Mutational analysis of a nanobody designed against an archaeal Sm-like protein

The target is a putative snRNP Sm-like protein from Archaea.

Target sequence: MSSEIHKILDVCVNKKILIKLRNQTIIRGNLQTFDQHMNLVLTKAEDITEEKPKNLDRIILRGDNILIISLPEK

Starting nanobody (VHH), numbered sequentially rather than by an antibody scheme: QLQLVESGGGLVQAGGSLRLSCTASGFKDVMGWFRQGPGKEREFVASIAESLGVNYYADSVKGRFTISRDNAKNTLYLQMNSLKSEDTAVYYCATGDFVIDLQRGELIMDYWGKGTRVTVSS

Computed backbone of the complex, before any changes:
Amino acid sequence: MSSEIHKILDVCVNKKILIKLRNQTIIRGNLQTFDQHMNLVLTKAEDITEEKPKNLDRIILRGDNILIISLPEK
Amino acid sequence: QLQLVESGGGLVQAGGSLRLSCTASGFKDVMGWFRQGPGKEREFVASIAESLGVNYYADSVKGRFTISRDNAKNTLYLQMNSLKSEDTAVYYCATGDFVIDLQRGELIMDYWGKGTRVTVSS
């Protein structure tokens, strides 16, 4: 875990983050944990790709499906 | 459009110290320093992510360099101590939203300065 990205993700633990997937799905959720392959566990997750959010609750996102991680606006 | 202007570069002996400044018309959430040494690709040095309240450092500069900001002056600083010849580079100030490109493994910066040259002589 010597890469900048792992250190950045550590700081994002317990924060709400925004994730864009390869299929263009946009997920918002609290980062509970991650592993060395960048698989993420999110809580209180929502699919916000369309105008009406879809509640997903607790999910695991595979690192190989993730394009972008960002912070949502409040 | 944001404009970033670096200053404070120069010639310094190994073991010495130098403070770089970056004055901006404004900063976005992430602000930081990158550098490009002779014949090398540009590399990350240090950054502040304001919304997270944390600073990040490349392993090669950790413990020797300190990033800081003066909000009143719209100025970002890089304090460089215990300088080594491998620190010789053009140093760039950059800012952008907090966005990680996981495929590239890097932060995406929207605005870049023109750079200031630092030369560390042995």
């Amino acid at each position: 875990m010597s890469s900048e990205i792992h250190k950045i993700l550590d700081v994002c633990v317990n924060k709400k983050i925004l994730i864009k997937l390869r299929n263009q799905t946009i997920i918002r959720g609290n980062l509970q944990t991650f592993d060395q392959h960048m698989n993420l566990v999110l809580t209180k997750a929502e699919d916000i790709t369309e105008e009406k959010p879809k509640n997903l609750d607790r999910i695991i996102l595979r690192g190989d499906n993730i394009l972008i991680i960002s912070l949502p606006e409040k | 459009q944001l404009q970033l202007v670096e200053s404070g570069g120069g010639l310094v002996q190994a073991g010495g110290s130098l403070r770089l400044s970056c004055t901006a018309s404004g900063f976005k959430d992430v602000m930081g320093w990158f550098r490009q040494g002779p014949g090398k690709e540009r590399e990350f040095v240090a950054s502040i992510a304001e919304s997270l309240g944390v600073n990040y450092y490349a392993d090669s500069v950790k413990g020797r360099f300190t990033i800081s900001r003066d909000n009143a002056k719209n100025t970002l600083y890089l304090q460089m101590n215990s300088l080594k010849s491998e620190d010789t580079a053009v140093y760039y100030c950059a800012t952008g939203d907090f966005v990680i490109d996981l495929q590239r493994g890097e932060l995406i910066m929207d605005y870049w300065g023109k750079g200031t040259r630092v030369t560390v002589s042995s």

All structures and effects on binding described here are computational judgments from a model's assessment of the interface, not measurements.

Trial 1. The mutation L102V shortens a binder leucine that lies against target M38, I66 and I69 and forms a backbone hydrogen bond with L67. It is predicted to boost binding, and the variant becomes the incumbent. Valine keeps these interactions and also packs against target L67. Its β-branched side chain favors an extended backbone, which may suit pairing with the target strand.

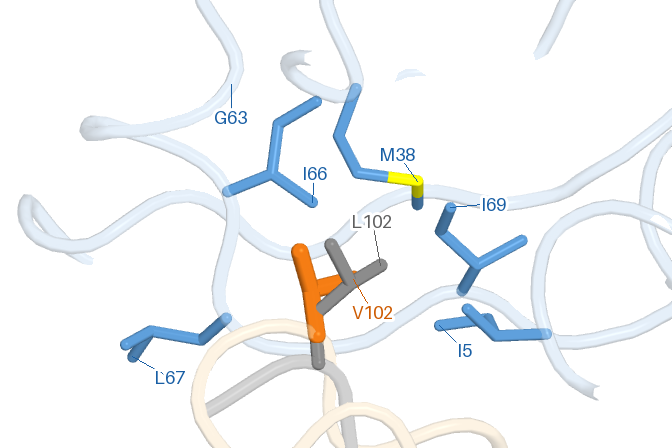
L102V beside target M38, I66, L67 and I69, with the old side chain in gray, the new one in orange and target residues in blue. These views use one predicted model apiece and draw its polar contacts as dashes; the description keeps to bonds found in a majority of the models.

Trial 2. D101F puts an aromatic ring in place of a binder aspartate that only grazes target L67 and I68. The result is a large predicted loss, and D101 stays. The variant cannot be placed reliably on the target, so there are no new contacts to interpret. The aspartate may matter more to the shape of the binder's loop than to direct contact.

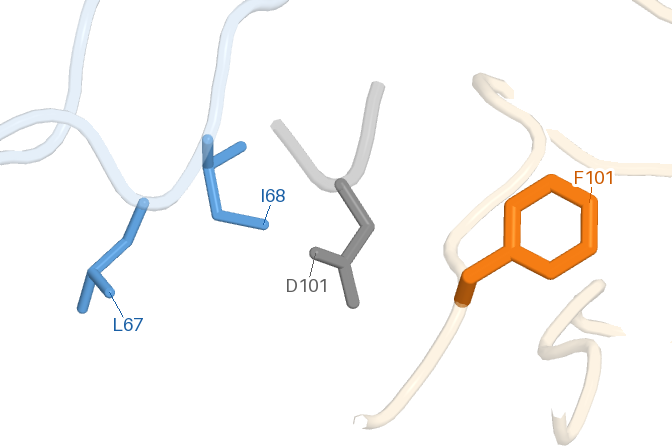
D101F laid onto the earlier design's pose, near target L67 and I68.

Trial 3. Binder L107, which rests on I8 of the target helix, is exchanged for its isomer in L107I. Predicted affinity is lower, and the leucine is retained. No dependable bound arrangement emerges. Since size and hydrophobicity hardly change, the position of the side-chain branch is a plausible cause.

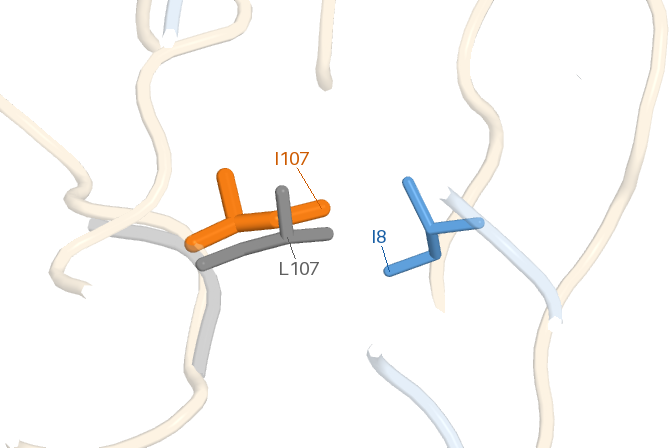
L107I shown with target I8.

Trial 4. F98L removes a binder ring that touches target I8, C12, S70 and L71. Predicted binding is essentially unchanged, and the incumbent stands. Leucine still reaches I8 and L71 and adds a backbone hydrogen bond to L71, while binder L52 picks up target C12 and binder V99 shifts from target I68 to S70. These adjustments may compensate for the missing ring.

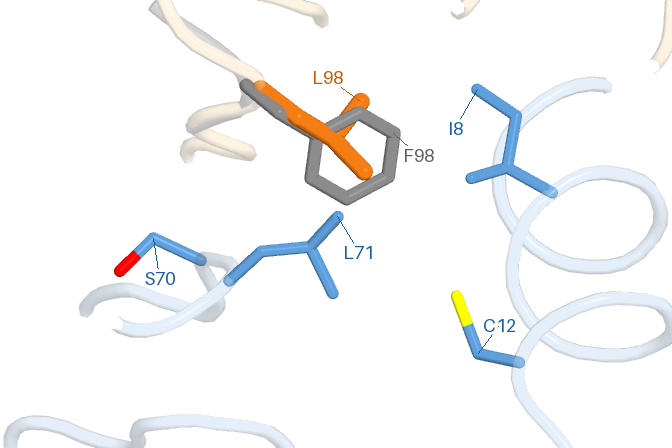
F98L among target I8, C12, S70 and L71.

Trial 5. K28L replaces a binder lysine with no persistent target contact, while V102L restores leucine where valine meets target M38, I66, L67 and I69. The pair is computed to be unfavorable and is dropped. The variant's position on the target is uncertain. A loss is consistent with undoing trial 1, but the contribution of K28L cannot be separated.

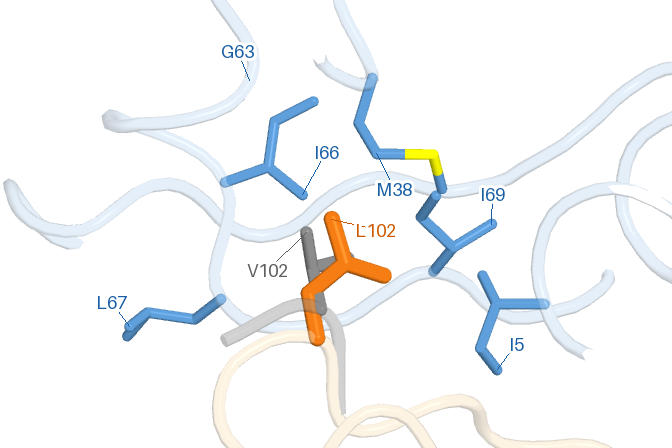
V102L with target M38, I66, L67 and I69.

Trial 6. D101T substitutes a small, neutral, polar residue for the binder aspartate at the fringe of target L67 and I68. It is predicted to diminish binding sharply, so the aspartate remains. The model yields no trustworthy complex. Because threonine is close to aspartate in size, bulk alone is an unlikely explanation at this position, and the carboxylate's charge or hydrogen bonding may be what matters.

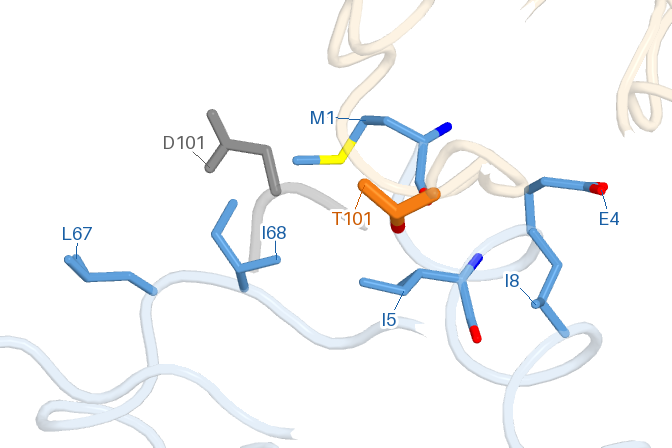
D101T superimposed on the earlier design's pose, with target I5, I8, L67 and I68 among the residues drawn.

Trial 7. V54S and I100L are introduced together. Binder V54 leans on target V11, and binder I100 contacts target I5 and I69, with a backbone hydrogen bond to I69. The combination brings a predicted gain, and both mutations are carried forward. S54 only brushes V11, whereas L100 keeps the isoleucine's interactions and extends to target I8. Target C12 passes from binder F98 to binder L52, and binder K62 forms a salt bridge with target E4. Fuller packing between the target's helix and strand could account for the gain, although neither mutation is tested alone.

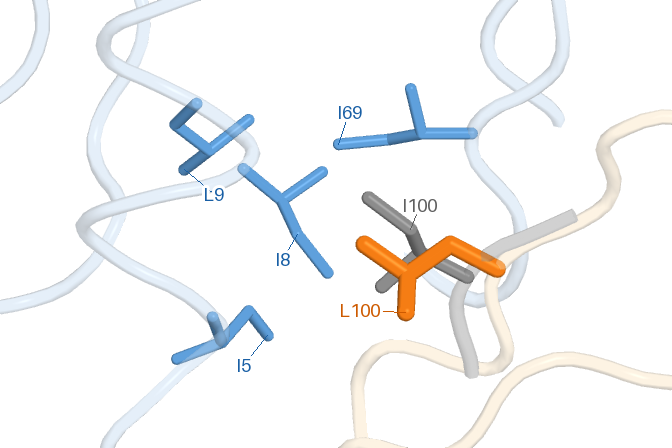
I100L alongside target I5, I8, L9 and I69.

Trial 8. G105D adds an acidic side chain to a binder glycine in marginal contact with target M1, S2 and I5. Predicted affinity is far lower, and the glycine is kept. The aspartate lies against M1 and I5 and hydrogen-bonds to the backbone of S2, so the contacts do not explain the loss. The loop may need a conformation that glycine adopts more easily, or a charge may be costly beside these nonpolar residues.

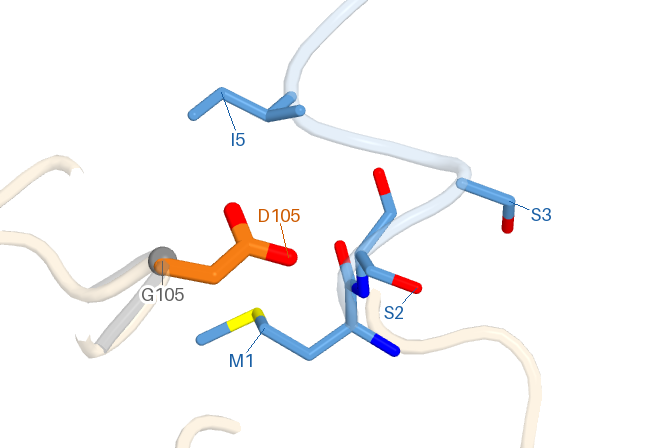
G105D next to target M1, S2, S3 and I5.

Trial 9. In F98M, a flexible methionine replaces the binder ring that now contacts target I8, S70 and L71. The mutation is computed to be strongly unfavorable and is not adopted. Methionine retains only L71, to which it also makes a backbone hydrogen bond. Binder D29 and S51 now meet target E73, while binder L52, D59 and V99 lose their contacts with target K15, S3 and I68, respectively. This suggests a wider shift of the interface, but no single contact clearly accounts for so large a loss.

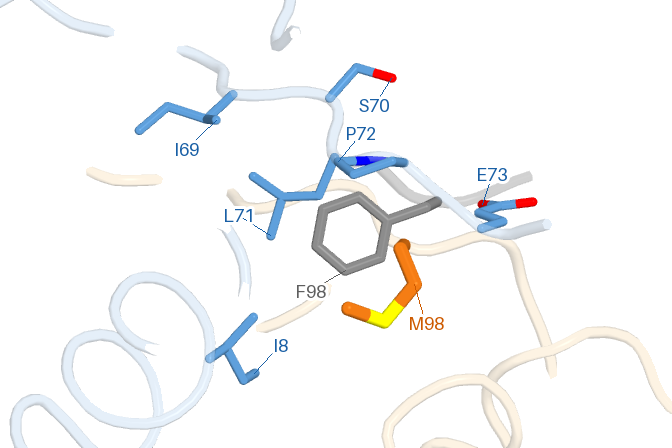
F98M with target I8 and the segment from I69 to E73.

Trial 10. L100I is combined with Q103R. Binder L100 sits against target I5, I8 and I69, and binder Q103 hydrogen-bonds to target R22 and the backbone of I66. The outcome is a predicted loss, and neither mutation is kept. Isoleucine preserves the leucine's contacts, but R103 gives up the glutamine's hydrogen bonds, rests on target L67 and brings a positive charge close to R22. The salt bridge from binder K62 to target E4 also gives way to one from binder D59 to target K7. Repulsion and lost hydrogen bonding at position 103 are plausible causes, though the paired change leaves this unproven.

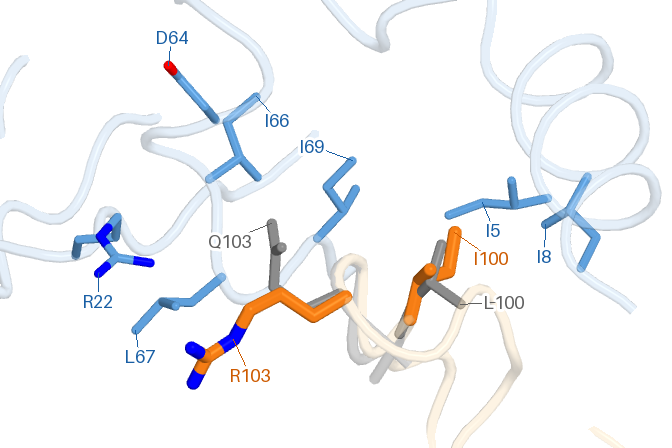
L100I and Q103R with target I5, I8, R22, I66, L67 and I69.

Trial 11. F98I places a β-branched residue where the binder phenylalanine touches target I8, S70 and L71. The computed effect is about neutral, leaving the incumbent in place. Isoleucine contacts only L71, including through a backbone hydrogen bond. Binder L52 loses target C12 and K15, perhaps offset by new contacts from binder V99, Q103 and L107 to target S70, G63 and I8, respectively. Methionine has the same direct contacts, so its penalty probably arises elsewhere.

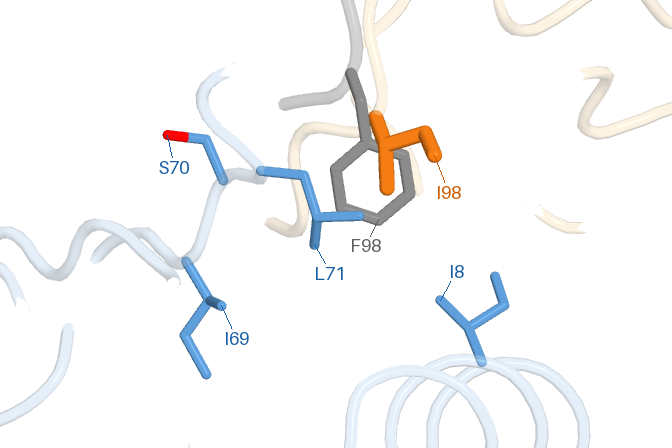
F98I near target I8, I69, S70 and L71.

Trial 12. Y56F removes the hydroxyl from a binder tyrosine that, in the incumbent, lies on target I8. Predicted affinity is higher, and this variant takes over as the incumbent. The phenylalanine spans target K7, I8 and V11. Binder F44, S54 and V102 gain packing with target E4, V11 and I5, respectively, although the salt bridge from binder K62 to E4 is lost. A less polar ring probably settles more closely on the hydrophobic face of the helix.

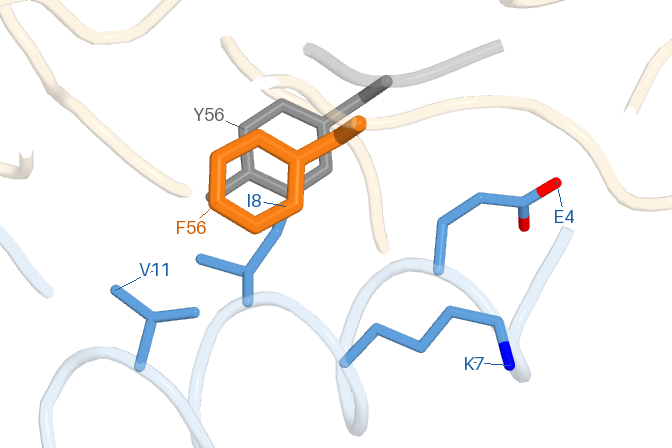
Y56F beside target E4, K7, I8 and V11.

Trial 13. L100R introduces a charge at the binder leucine that nestles among target I5, I8 and I69 and pairs with the backbone of I69. A large predicted loss follows, and L100 is retained. No reliable binding mode is found. The likely reason is that this cluster of isoleucines offers a guanidinium group nothing to replace its hydration.

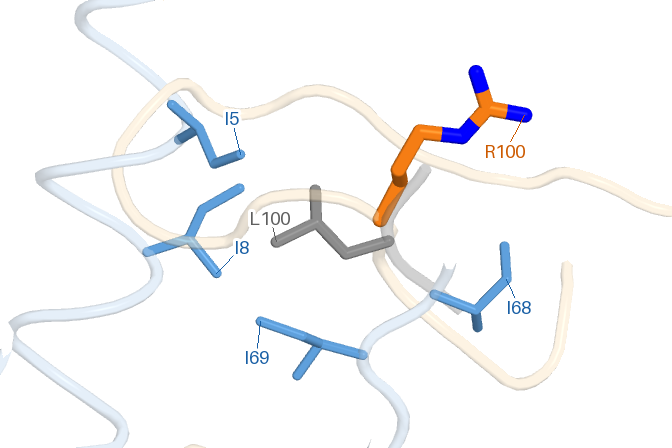
L100R overlaid on the earlier design's pose, with target I5, I8, I68 and I69.

Trial 14. S51R lengthens a binder residue that makes only glancing contact with target L71. The mutation is computed to be favorable and joins the incumbent. Arginine lies along L71 and hydrogen-bonds to the backbone of target P72. It appears to suit the end of this strand because its aliphatic stem can cover a leucine while its polar tip can reach a backbone carbonyl.

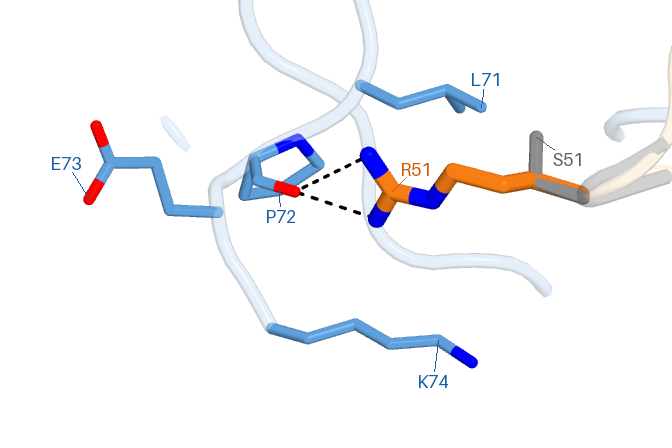
S51R with target L71, P72, E73 and K74.

Trial 15. D101W installs a bulky indole at the binder aspartate that lightly touches target L67 and I68. It is predicted to diminish binding greatly and is discarded. Tryptophan merely skims L67, gaining no substantial packing. As with phenylalanine and threonine, removal of the carboxylate is the suspected cause, though the target contacts do not show why.

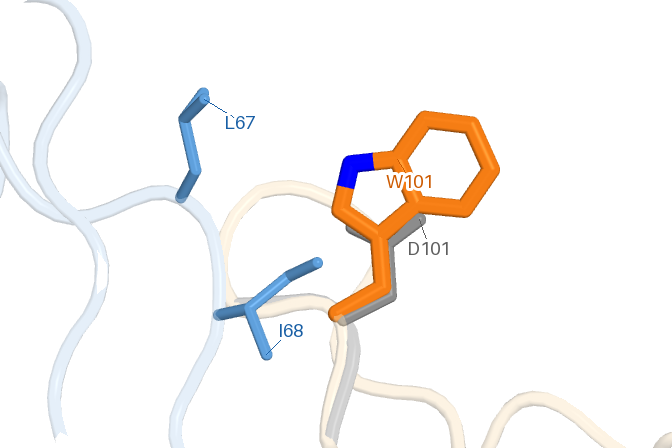
D101W near target L67 and I68.

Trial 16. F98G deletes the binder side chain that contacts target I8, S70 and L71. Predicted affinity is about the same, and the incumbent keeps F98. Glycine makes only a backbone hydrogen bond to L71. Binder L100 now reaches target L71, binder L52 trades target K15 for P72, and binder S54 loses its packing with target V11. The ring thus appears dispensable, and lost bulk cannot explain the methionine result.

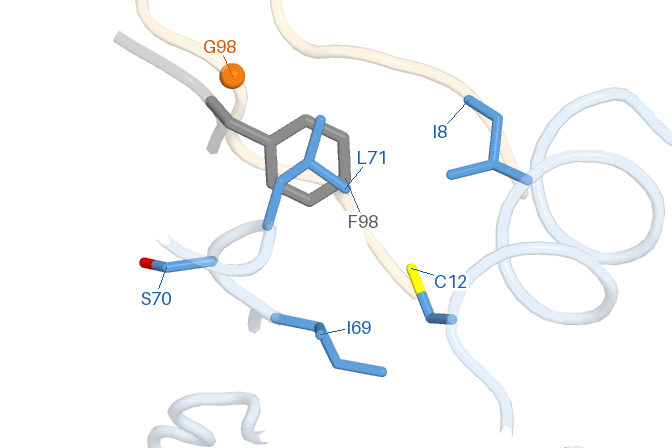
F98G among target I8, C12, I69, S70 and L71.

The best design overall is the incumbent from trial 14, which carries S51R, V54S, Y56F, I100L and L102V. Its interface is modelled with confidence, and its predicted binding is far better than that of the starting nanobody.

Final sequence: QLQLVESGGGLVQAGGSLRLSCTASGFKDVMGWFRQGPGKEREFVASIAERLGSNFYADSVKGRFTISRDNAKNTLYLQMNSLKSEDTAVYYCATGDFVLDVQRGELIMDYWGKGTRVTVSS

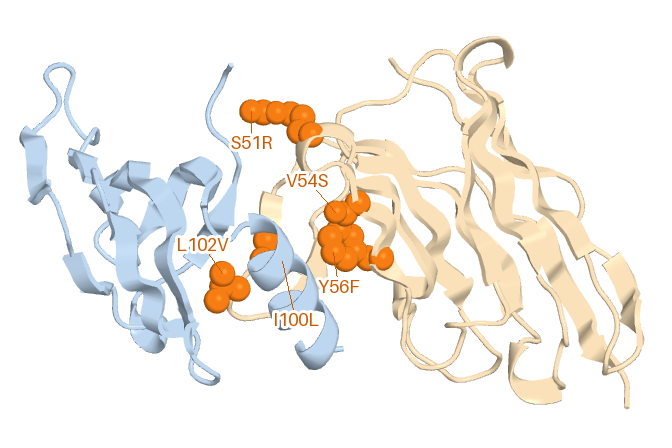
The whole final complex, with the target in pale blue, the binder in pale orange and the side chains that differ from the start as orange spheres.

The predictions favor a binder that pairs its backbone with the target strand at L67 and I69 and covers the hydrophobic surface between that strand and the N-terminal helix. Binder positions 100 and 102 do both with aliphatic residues. Valine is preferred to leucine at 102, and leucine at 100 reaches target I5, I8 and I69, although its advantage over isoleucine is never isolated. Along the helix, the favored binder presents phenylalanine at 56 and leucines at 52 and 107. Polar groups suit the margins, where binder R51 bonds to the backbone of target P72 and binder Q103 to target R22.

The predictions argue against a positive charge at binder position 100 and, less certainly, at 103 beside target R22. They also favor leaving binder D101 and G105 intact despite their slight contact with the target, and avoiding isoleucine at 107. Binder position 98 is more permissive than its packing suggests, accepting leucine, isoleucine or glycine in place of phenylalanine, but not methionine.